Interviewer: A tryptophan near the N-terminus stands out in this site on a Tubby C-terminal domain-containing protein from Acereae. Here are the sequences.

Target: MENPVWDDGIPMISVVGDNFCVPYGLEMVVKKKIHGFKKVHYDVYDTSGNLLLQVDGNVWKLQKKRVMRDPSGLPLLTMRCKSFKWKKEWTVSPGESPEENVLFKVEESNPLRLKTRLDVFLEDKKSDKKNHSDFHVNGRFNSLSFKVYRGKSAIAQVNHHYSWGSFCKGKENFRVKVHPEVDYSFIMALLVILDEVDN

Starting nanobody: QVQLVESGGGLVQPGGSLRLSCVDSRSIENFTRANWYRQAPGKERELVAALVEGLPPFYADSVKGRFTISRDNAKNTVYLQMRDLKPEDTAVYYCNLNKRSRYERVPWGQGTQVTVSS

Modelled complex:
Amino acid sequence: MENPVWDDGIPMISVVGDNFCVPYGLEMVVKKKIHGFKKVHYDVYDTSGNLLLQVDGNVWKLQKKRVMRDPSGLPLLTMRCKSFKWKKEWTVSPGESPEENVLFKVEESNPLRLKTRLDVFLEDKKSDKKNHSDFHVNGRFNSLSFKVYRGKSAIAQVNHHYSWGSFCKGKENFRVKVHPEVDYSFIMALLVILDEVDN
Amino acid sequence: QVQLVESGGGLVQPGGSLRLSCVDSRSIENFTRANWYRQAPGKERELVAALVEGLPPFYADSVKGRFTISRDNAKNTVYLQMRDLKPEDTAVYYCNLNKRSRYERVPWGQGTQVTVSS
């Protein structure tokens, strides 16, 4: 008997790793801090208070680099801005080593696309569809109007119930709902990049 | 293709217990996540429990405190210990291990029937 495949499930969207994909909706509690000398830091927790991710970086004009780490301090991703072209591009690579392959690139969207801020291109399965982004991000970091899409489907967004004026300043403490099976480390990387673009 | 075999279901009275097992008979790879779903007649499938490496176990509200998900790495087996069973737990139970393919369908086994009635 042929087993019916569950088409109705949300496919796994594993960009960084399968272990960052959970079969339930995950709320990331994001806490942003700006240290003295313009250093930026993010702590990311689940709603039970478990640390999920940390991101560190400098806002130095010449070197825009962000490193994401797991709770044990192991580097997961490095995000770097390349600014020598007329279009800003972020490359995201695994770990901290320059020897690692680029996982995905993020570009600031064409200004004529009024809602879309970022376009995301995966590198591991390059296709002839270079003009078609694999994911896109709508909205602004500073107004907490962030949504990530794959095609027409939203896969992560700000949780308005907790972000809307009920905590400290919204941009420093907010919640992001990540849909089931979506890589939450990937979503956090996009949020970090969106934050940089909105500066 | 992954082939999953669920077992351990059966007919039980309310308040009873069952332990479901899930084995991947074709793979020797370590899994980093395991899930149990169930589907009752006329209802959509729902996630019951999940074990994701590096995170605490997850349980649906309807089963929290009564069900326990666990793994035996030596046997490459995942268990769902069900206690204090209720008629609303009646369903076919399915497991899922090592969801590996981005954008691909996940093959499921036949599941194991759990029936709770007096």
């Amino acid at each position: 008997m042929e087993n019916p495949v569950w088409d109705d499930g949300i496919p796994m969207i594993s960009v960084v790793g399968d272990n960052f994909c959970v079969p339930y909706g995950l709320e990331m509690v994001v806490k942003k801090k700006i240290h003295g000398f313009k250093k930026v830091h993010y702590d990311v927790y689940d709603t039970s208070g478990n640390l999920l991710l940390q991101v560190d970086g400098n806002v130095w004009k010449l070197q825009k680099k962000r490193v994401m780490r797991d709770p044990s301090g192991l580097p997961l991703l490095t995000m770097r801005c390349k600014s020598f072209k007329w279009k800003k591009e972020w490359t995201v690579s695994p770990g901290e080593s320059p020897e690692e392959n680029v996982l995905f690139k993020v570009e600031e969207s064409n200004p004529l696309r009024l809602k879309t801020r970022l376009d995301v291109f995966l590198e591991d399965k390059k296709s002839d569809k270079k003009n078609h982004s694999d994911f896109h991000v709508n909205g602004r970091f500073n107004s907490l109007s962030f949504k990530v899409y794959r095609g027409k489907s939203a896969i992560a967004q700000v949780n308005h119930h907790y972000s809307w004026g009920s905590f400290c300043k919204g941009k420093e403490n907010f919640r992001v709902k990540v849909h089931p099976e979506v890589d939450y480390s990937f979503i956090m990387a996009l949020l970090v990049i969106l934050d940089e673009v909105d500066n | 293709q992954v082939q999953l075999v669920e077992s351990g279901g059966g007919l039980v009275q309310p308040g009873g217990s069952l332990r479901l097992s899930c084995v991947d008979s074709r793979s020797i790879e370590n899994f980093t996540r395991a899930n149990w779903y169930r589907q009752a007649p006329g209802k959509e499938r729902e996630l019951v429990a999940a074990l994701v490496e590096g995170l605490p176990p997850f349980y649906a509200d309807s089963v929290k405190g009564r069900f326990t998900i666990s793994r035996d790495n030596a046997k490459n087996t995942v268990y769902l210990q069900m206690r204090d069973l209720k008629p609303e737990d009646t369903a076919v139970y399915y497991c899922n291990l090592n969801k590996r393919s981005r954008y691909e369908r996940v093959p499921w086994g036949q599941g194991t029937q759990v029936t709770v009635s007096s």

How does the binder meet that tryptophan?

Designer: Its framework residues R45, Y94 and W108 rest against it, at target position 6 in a site made mostly of loops. Numbering is sequential along each chain, with no antibody scheme. All structures and binding effects here are computed, and none is measured.

Interviewer: The first candidate is V52G+K99S. What do the old residues touch?

Designer: V52 in CDR2 lies against target V22, and K99 in CDR3 grazes target D18. Predicted affinity is lower, and the model cannot place the binder reliably. Glycine gives up a hydrophobic contact and serine a positive charge, but either could be responsible.

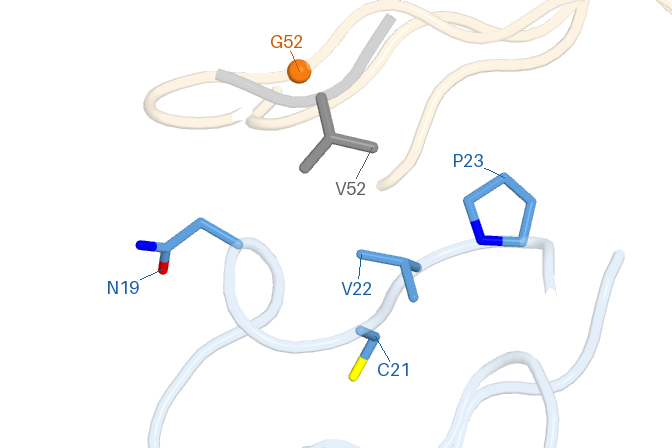
V52G is shown with the old side chain in gray, the new residue in orange, and target N19, C21, V22 and P23 in blue. Here and below, any dashes link polar atoms that lie close in one sampled model; some don't hold up in repeat predictions, and the text doesn't count them.

Interviewer: What about A50V?

Designer: This CDR2 alanine sits against target P23. The candidate scores below the incumbent, still the starting design, and its placement is uncertain. There may be too little room for a branched side chain.

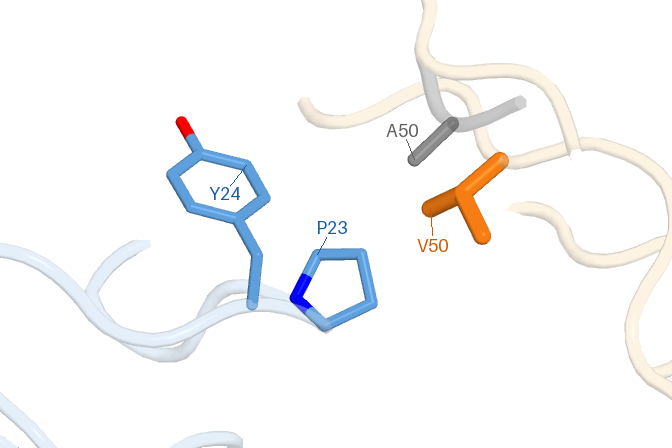
A50V is shown with target P23 and Y24.

Interviewer: And L55F+Y103R?

Designer: L55 in CDR2 brushes target V22, Y24, L52 and Y184, while Y103 in CDR3 just reaches target M12. The pair is predicted to strengthen binding and becomes the incumbent. The binder shifts, F55 settles against target V22 and Y184, and R103 finds no lasting partner. Binder R33 and V52 now meet target P23, while A50 leaves it and V52 leaves V22. The larger ring plausibly fills a hydrophobic patch, though this candidate cannot separate the edits.

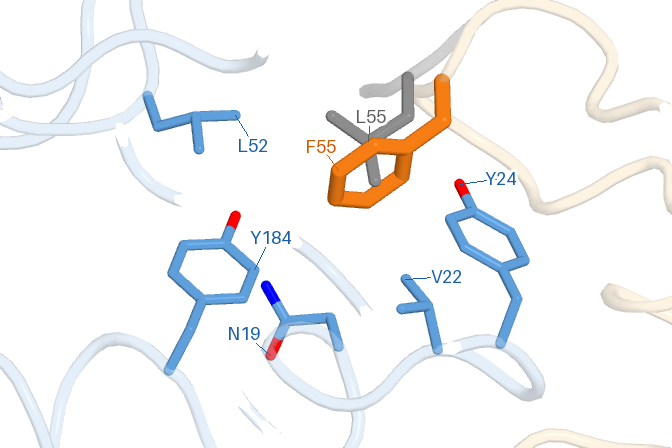
L55F is shown with target V22, Y24, L52 and Y184.

Interviewer: What does T32L do?

Designer: T32 in CDR1 has no consistent target contact in this model. Predicted affinity is essentially unchanged, so the incumbent stays. Leucine finds no partner either, although the binder moves and its W108 meets target D8.

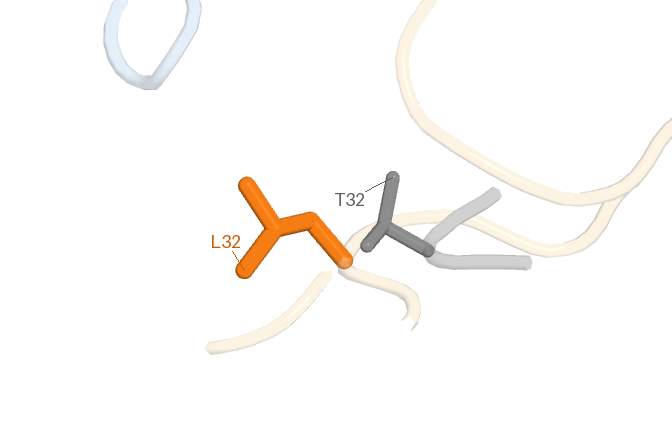
T32L is shown with no target residue close enough to draw.

Interviewer: R103Y restores the original tyrosine. How does it fare?

Designer: The arginine holds nothing steadily. With tyrosine, the modelled interface improves, and this becomes the incumbent. Y103 has no stable contact here either, so local interactions don't explain it, but the pose changes, bringing binder F55 onto target Y24 and binder W108 onto target I10. Only L55F now differs from the start, so it earns the credit for the earlier gain.

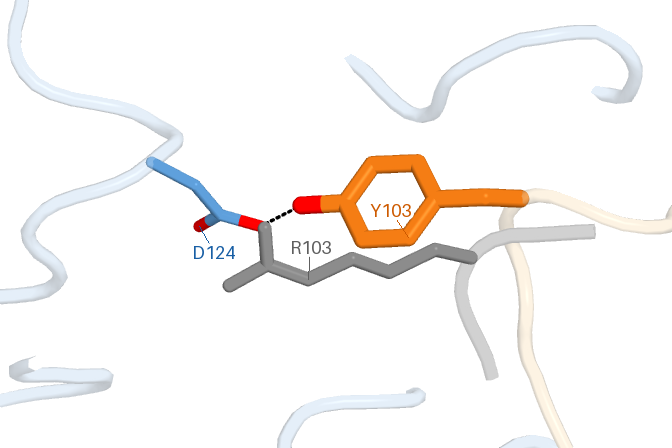
R103Y is shown near target D124, with the old binder laid onto the new pose.

Interviewer: Next is R105W.

Designer: R105 in CDR3 forms a salt bridge with target D18. Predicted affinity is far lower, and no dependable pose emerges. Tryptophan offers plenty of surface but no charge to pair with the aspartate, which is the likely problem.

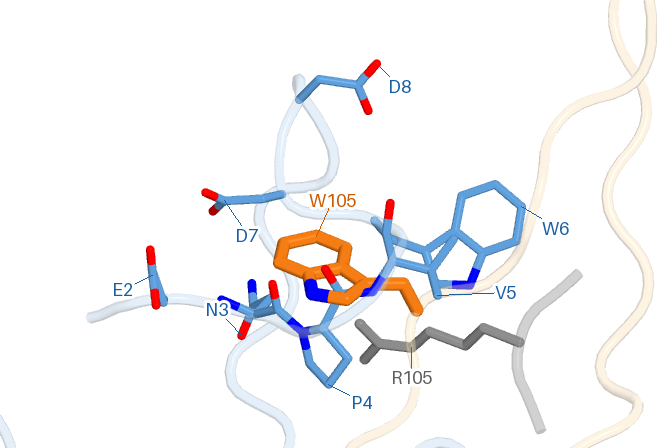
R105W is shown near target V5, W6, D7 and D8, with the variant laid onto the earlier pose.

Interviewer: What happens with F58L?

Designer: F58 in CDR2 lies across target P23 and Y24. The modelled interface deteriorates sharply, leaving the binder's position unresolved. Aromatic rings stack well on proline and tyrosine, and leucine probably cannot replace that flat face.

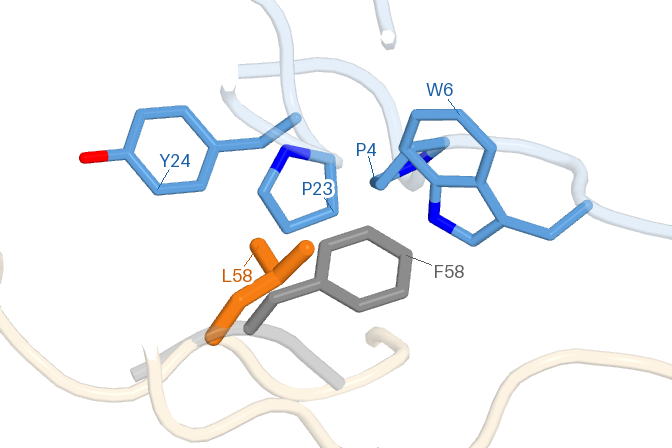
F58L is shown with target P23 and Y24.

Interviewer: And R102Y?

Designer: R102 in CDR3 hydrogen-bonds to the backbone of target V15. The candidate scores far below the incumbent. Tyrosine only skims the target's S14, V15, V16 and L103, and the binder shifts, losing its F55 contact with target Y24 and its W108 contact with target I10. Arginine's long, flexible reach and multiple hydrogen-bond donors seem better suited here.

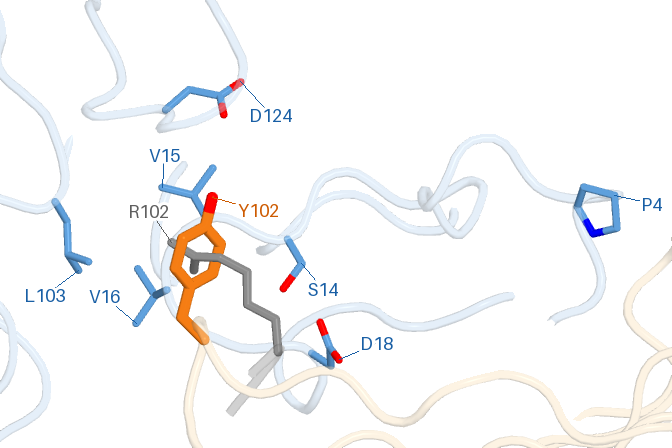
R102Y is shown with target S14, V15, V16 and D124.

Interviewer: How about T32Y?

Designer: In the current incumbent, T32 touches target N19. Predicted affinity is higher with tyrosine, and the edit is carried forward alongside L55F. Y32 rests on the same asparagine, while binder F55 loses target Y24. The ring may cover the asparagine's flat amide better than threonine or leucine can, though no new partner accounts for the gain.

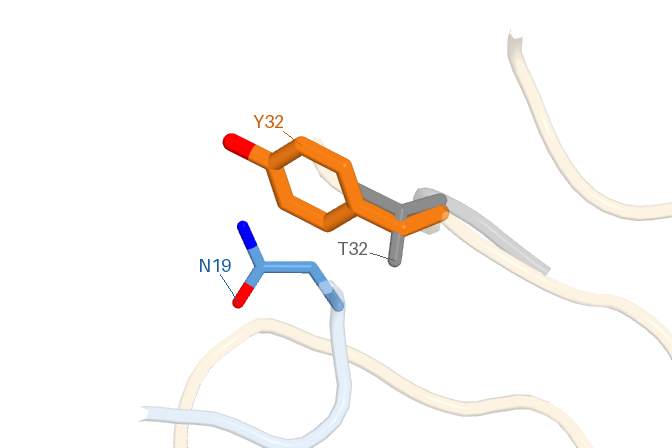
T32Y is shown with target N19.

Interviewer: What about R105S?

Designer: R105 now leans on target W6 as well as pairing with target D18. The edit is predicted to weaken binding greatly. Serine keeps neither contact. Binder N98 and R100 also lose their hydrogen bonds to D18, and binder R102 loses its salt bridge to target D124, although F55 regains target Y24. Since both large and small neutral replacements fare badly, the arginine probably anchors CDR3 through its charge.

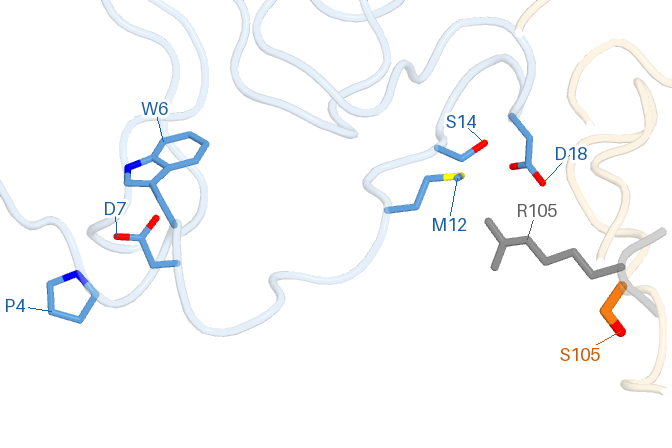
R105S is shown with target W6 and D18.

Interviewer: What comes of Y32L?

Designer: Y32 is the ring on target N19. Leucine scores below it, so tyrosine stays. L32 still touches N19, but the pose moves, and binder V52 trades target P23 for N19. With leucine earlier matching threonine, this suggests that hydrophobicity alone doesn't supply what tyrosine does.

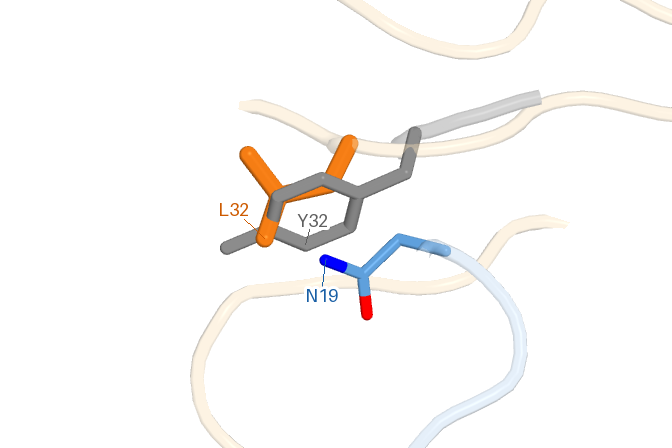
Y32L is shown with target N19.

Interviewer: And S101D?

Designer: S101 in CDR3 makes only glancing contact with target D18. With aspartate, the modelled interface deteriorates severely. D101 has no steady partner, binder N98 and R100 lose their hydrogen bonds to D18, and the bridge from binder R102 to target D124 disappears. Binder Y32 gains contacts with target D18 and N19, without making up the loss. Repulsion between the neighboring aspartates is a likely cause.

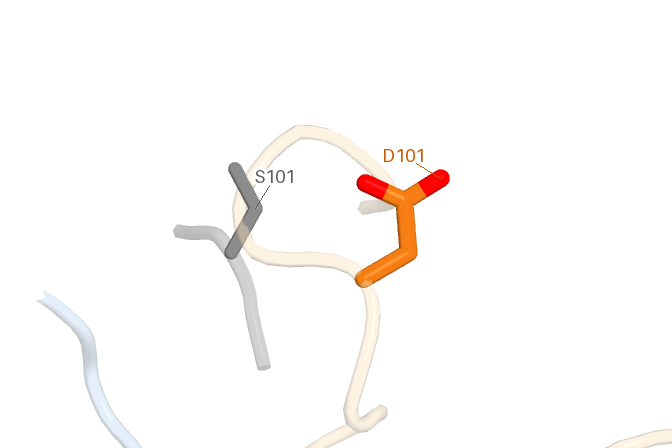
S101D is shown with the old binder laid onto the new pose and no target residue close enough to draw.

Interviewer: How does Y32L+F58Y compare?

Designer: Y32 covers target N19, and F58 covers target P23 and Y24. Predicted affinity is lower than the incumbent's. Both replacements keep those partners, but binder V52 again moves from P23 to N19, and binder R100 loses its backbone bond to target D18 while meeting target L74. Y32L alone already scores below the incumbent, so F58Y cannot be blamed. It preserves the aromatic contact without rescuing the pair.

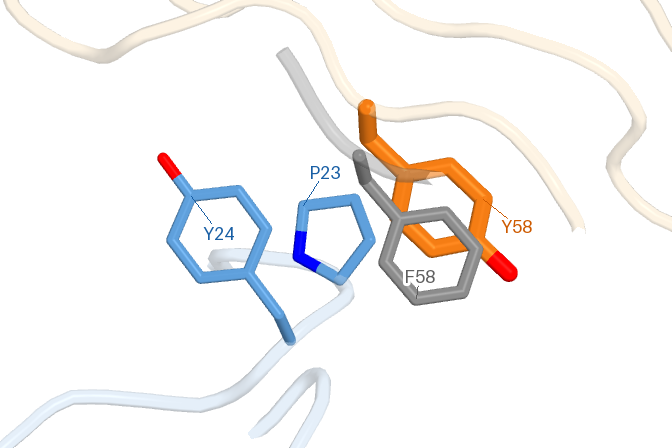
F58Y is shown with target P23 and Y24.

Interviewer: What does R33L do?

Designer: R33 in CDR1 forms a salt bridge with target E181, hydrogen-bonds to the backbone of target C21 and rests on target P23. The edit is predicted to weaken binding substantially, and the model settles on no trustworthy arrangement. Leucine's side chain can make neither polar interaction, which probably explains the drop.

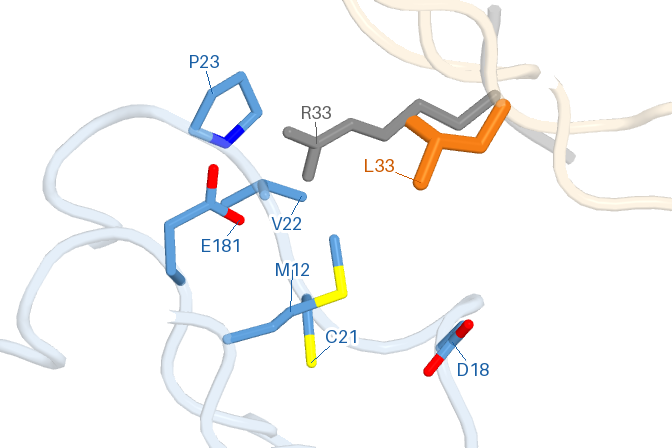
R33L is shown near target C21, P23 and E181, with the variant laid onto the earlier pose.

Interviewer: And E29S+V52I?

Designer: E29 in CDR1 has no regular target partner, and V52 touches target P23. The candidate scores about level with the incumbent, which stays. S29 remains unengaged and I52 keeps the proline contact, so the pair appears tolerated.

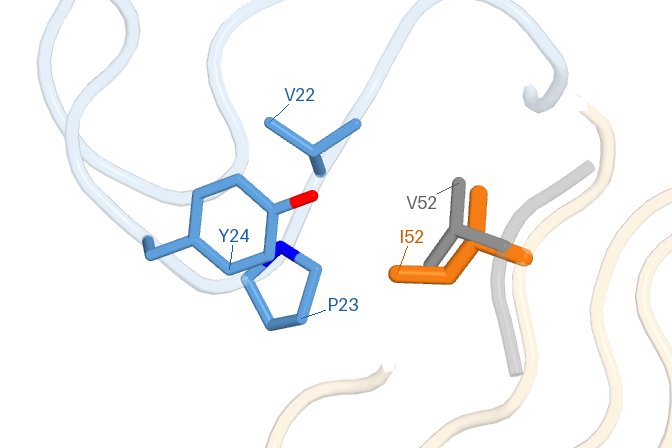
V52I is shown with target V22, P23 and Y24.

Interviewer: Which design comes out best overall?

Designer: The one carrying T32Y+L55F. Its predicted affinity is far higher than the starting design's, with moderate confidence in the modelled interface.

Final nanobody: QVQLVESGGGLVQPGGSLRLSCVDSRSIENFYRANWYRQAPGKERELVAALVEGFPPFYADSVKGRFTISRDNAKNTVYLQMRDLKPEDTAVYYCNLNKRSRYERVPWGQGTQVTVSS

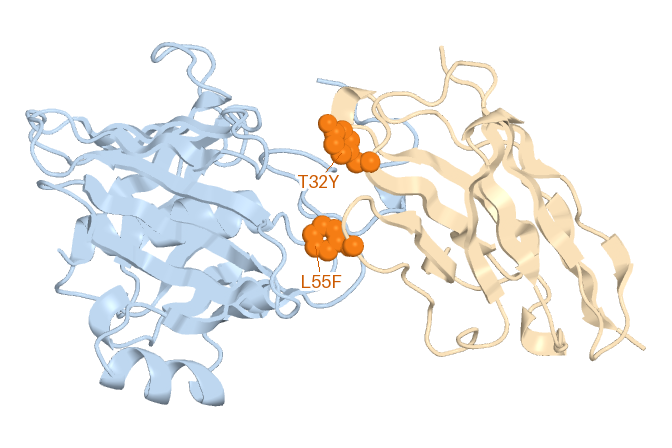
The final complex shows the target in pale blue, the binder in pale orange, and the side chains that differ from the start as orange spheres.

Interviewer: What does this target want from a binder?

Designer: The predictions favor aromatic side chains at three binder positions: F55 against target V22, L26, L52 and Y184, F58 across target P23 and Y24, and Y32 on target N19. Binder W108 covers target W6 and I10.

They also favor arginines facing the target's acids, with binder R33 at E181, R102 at D124 and R105 at D18. Binder N98 and the R100 backbone add hydrogen bonds to D18, and binder Y103 adds one to D124.

On the binder, the models suggest keeping position 50 small and position 52 aliphatic. They argue against neutral replacements for those three arginines, leucine in place of the rings at 32 or 58, and a negative charge at 101, beside the target's D18.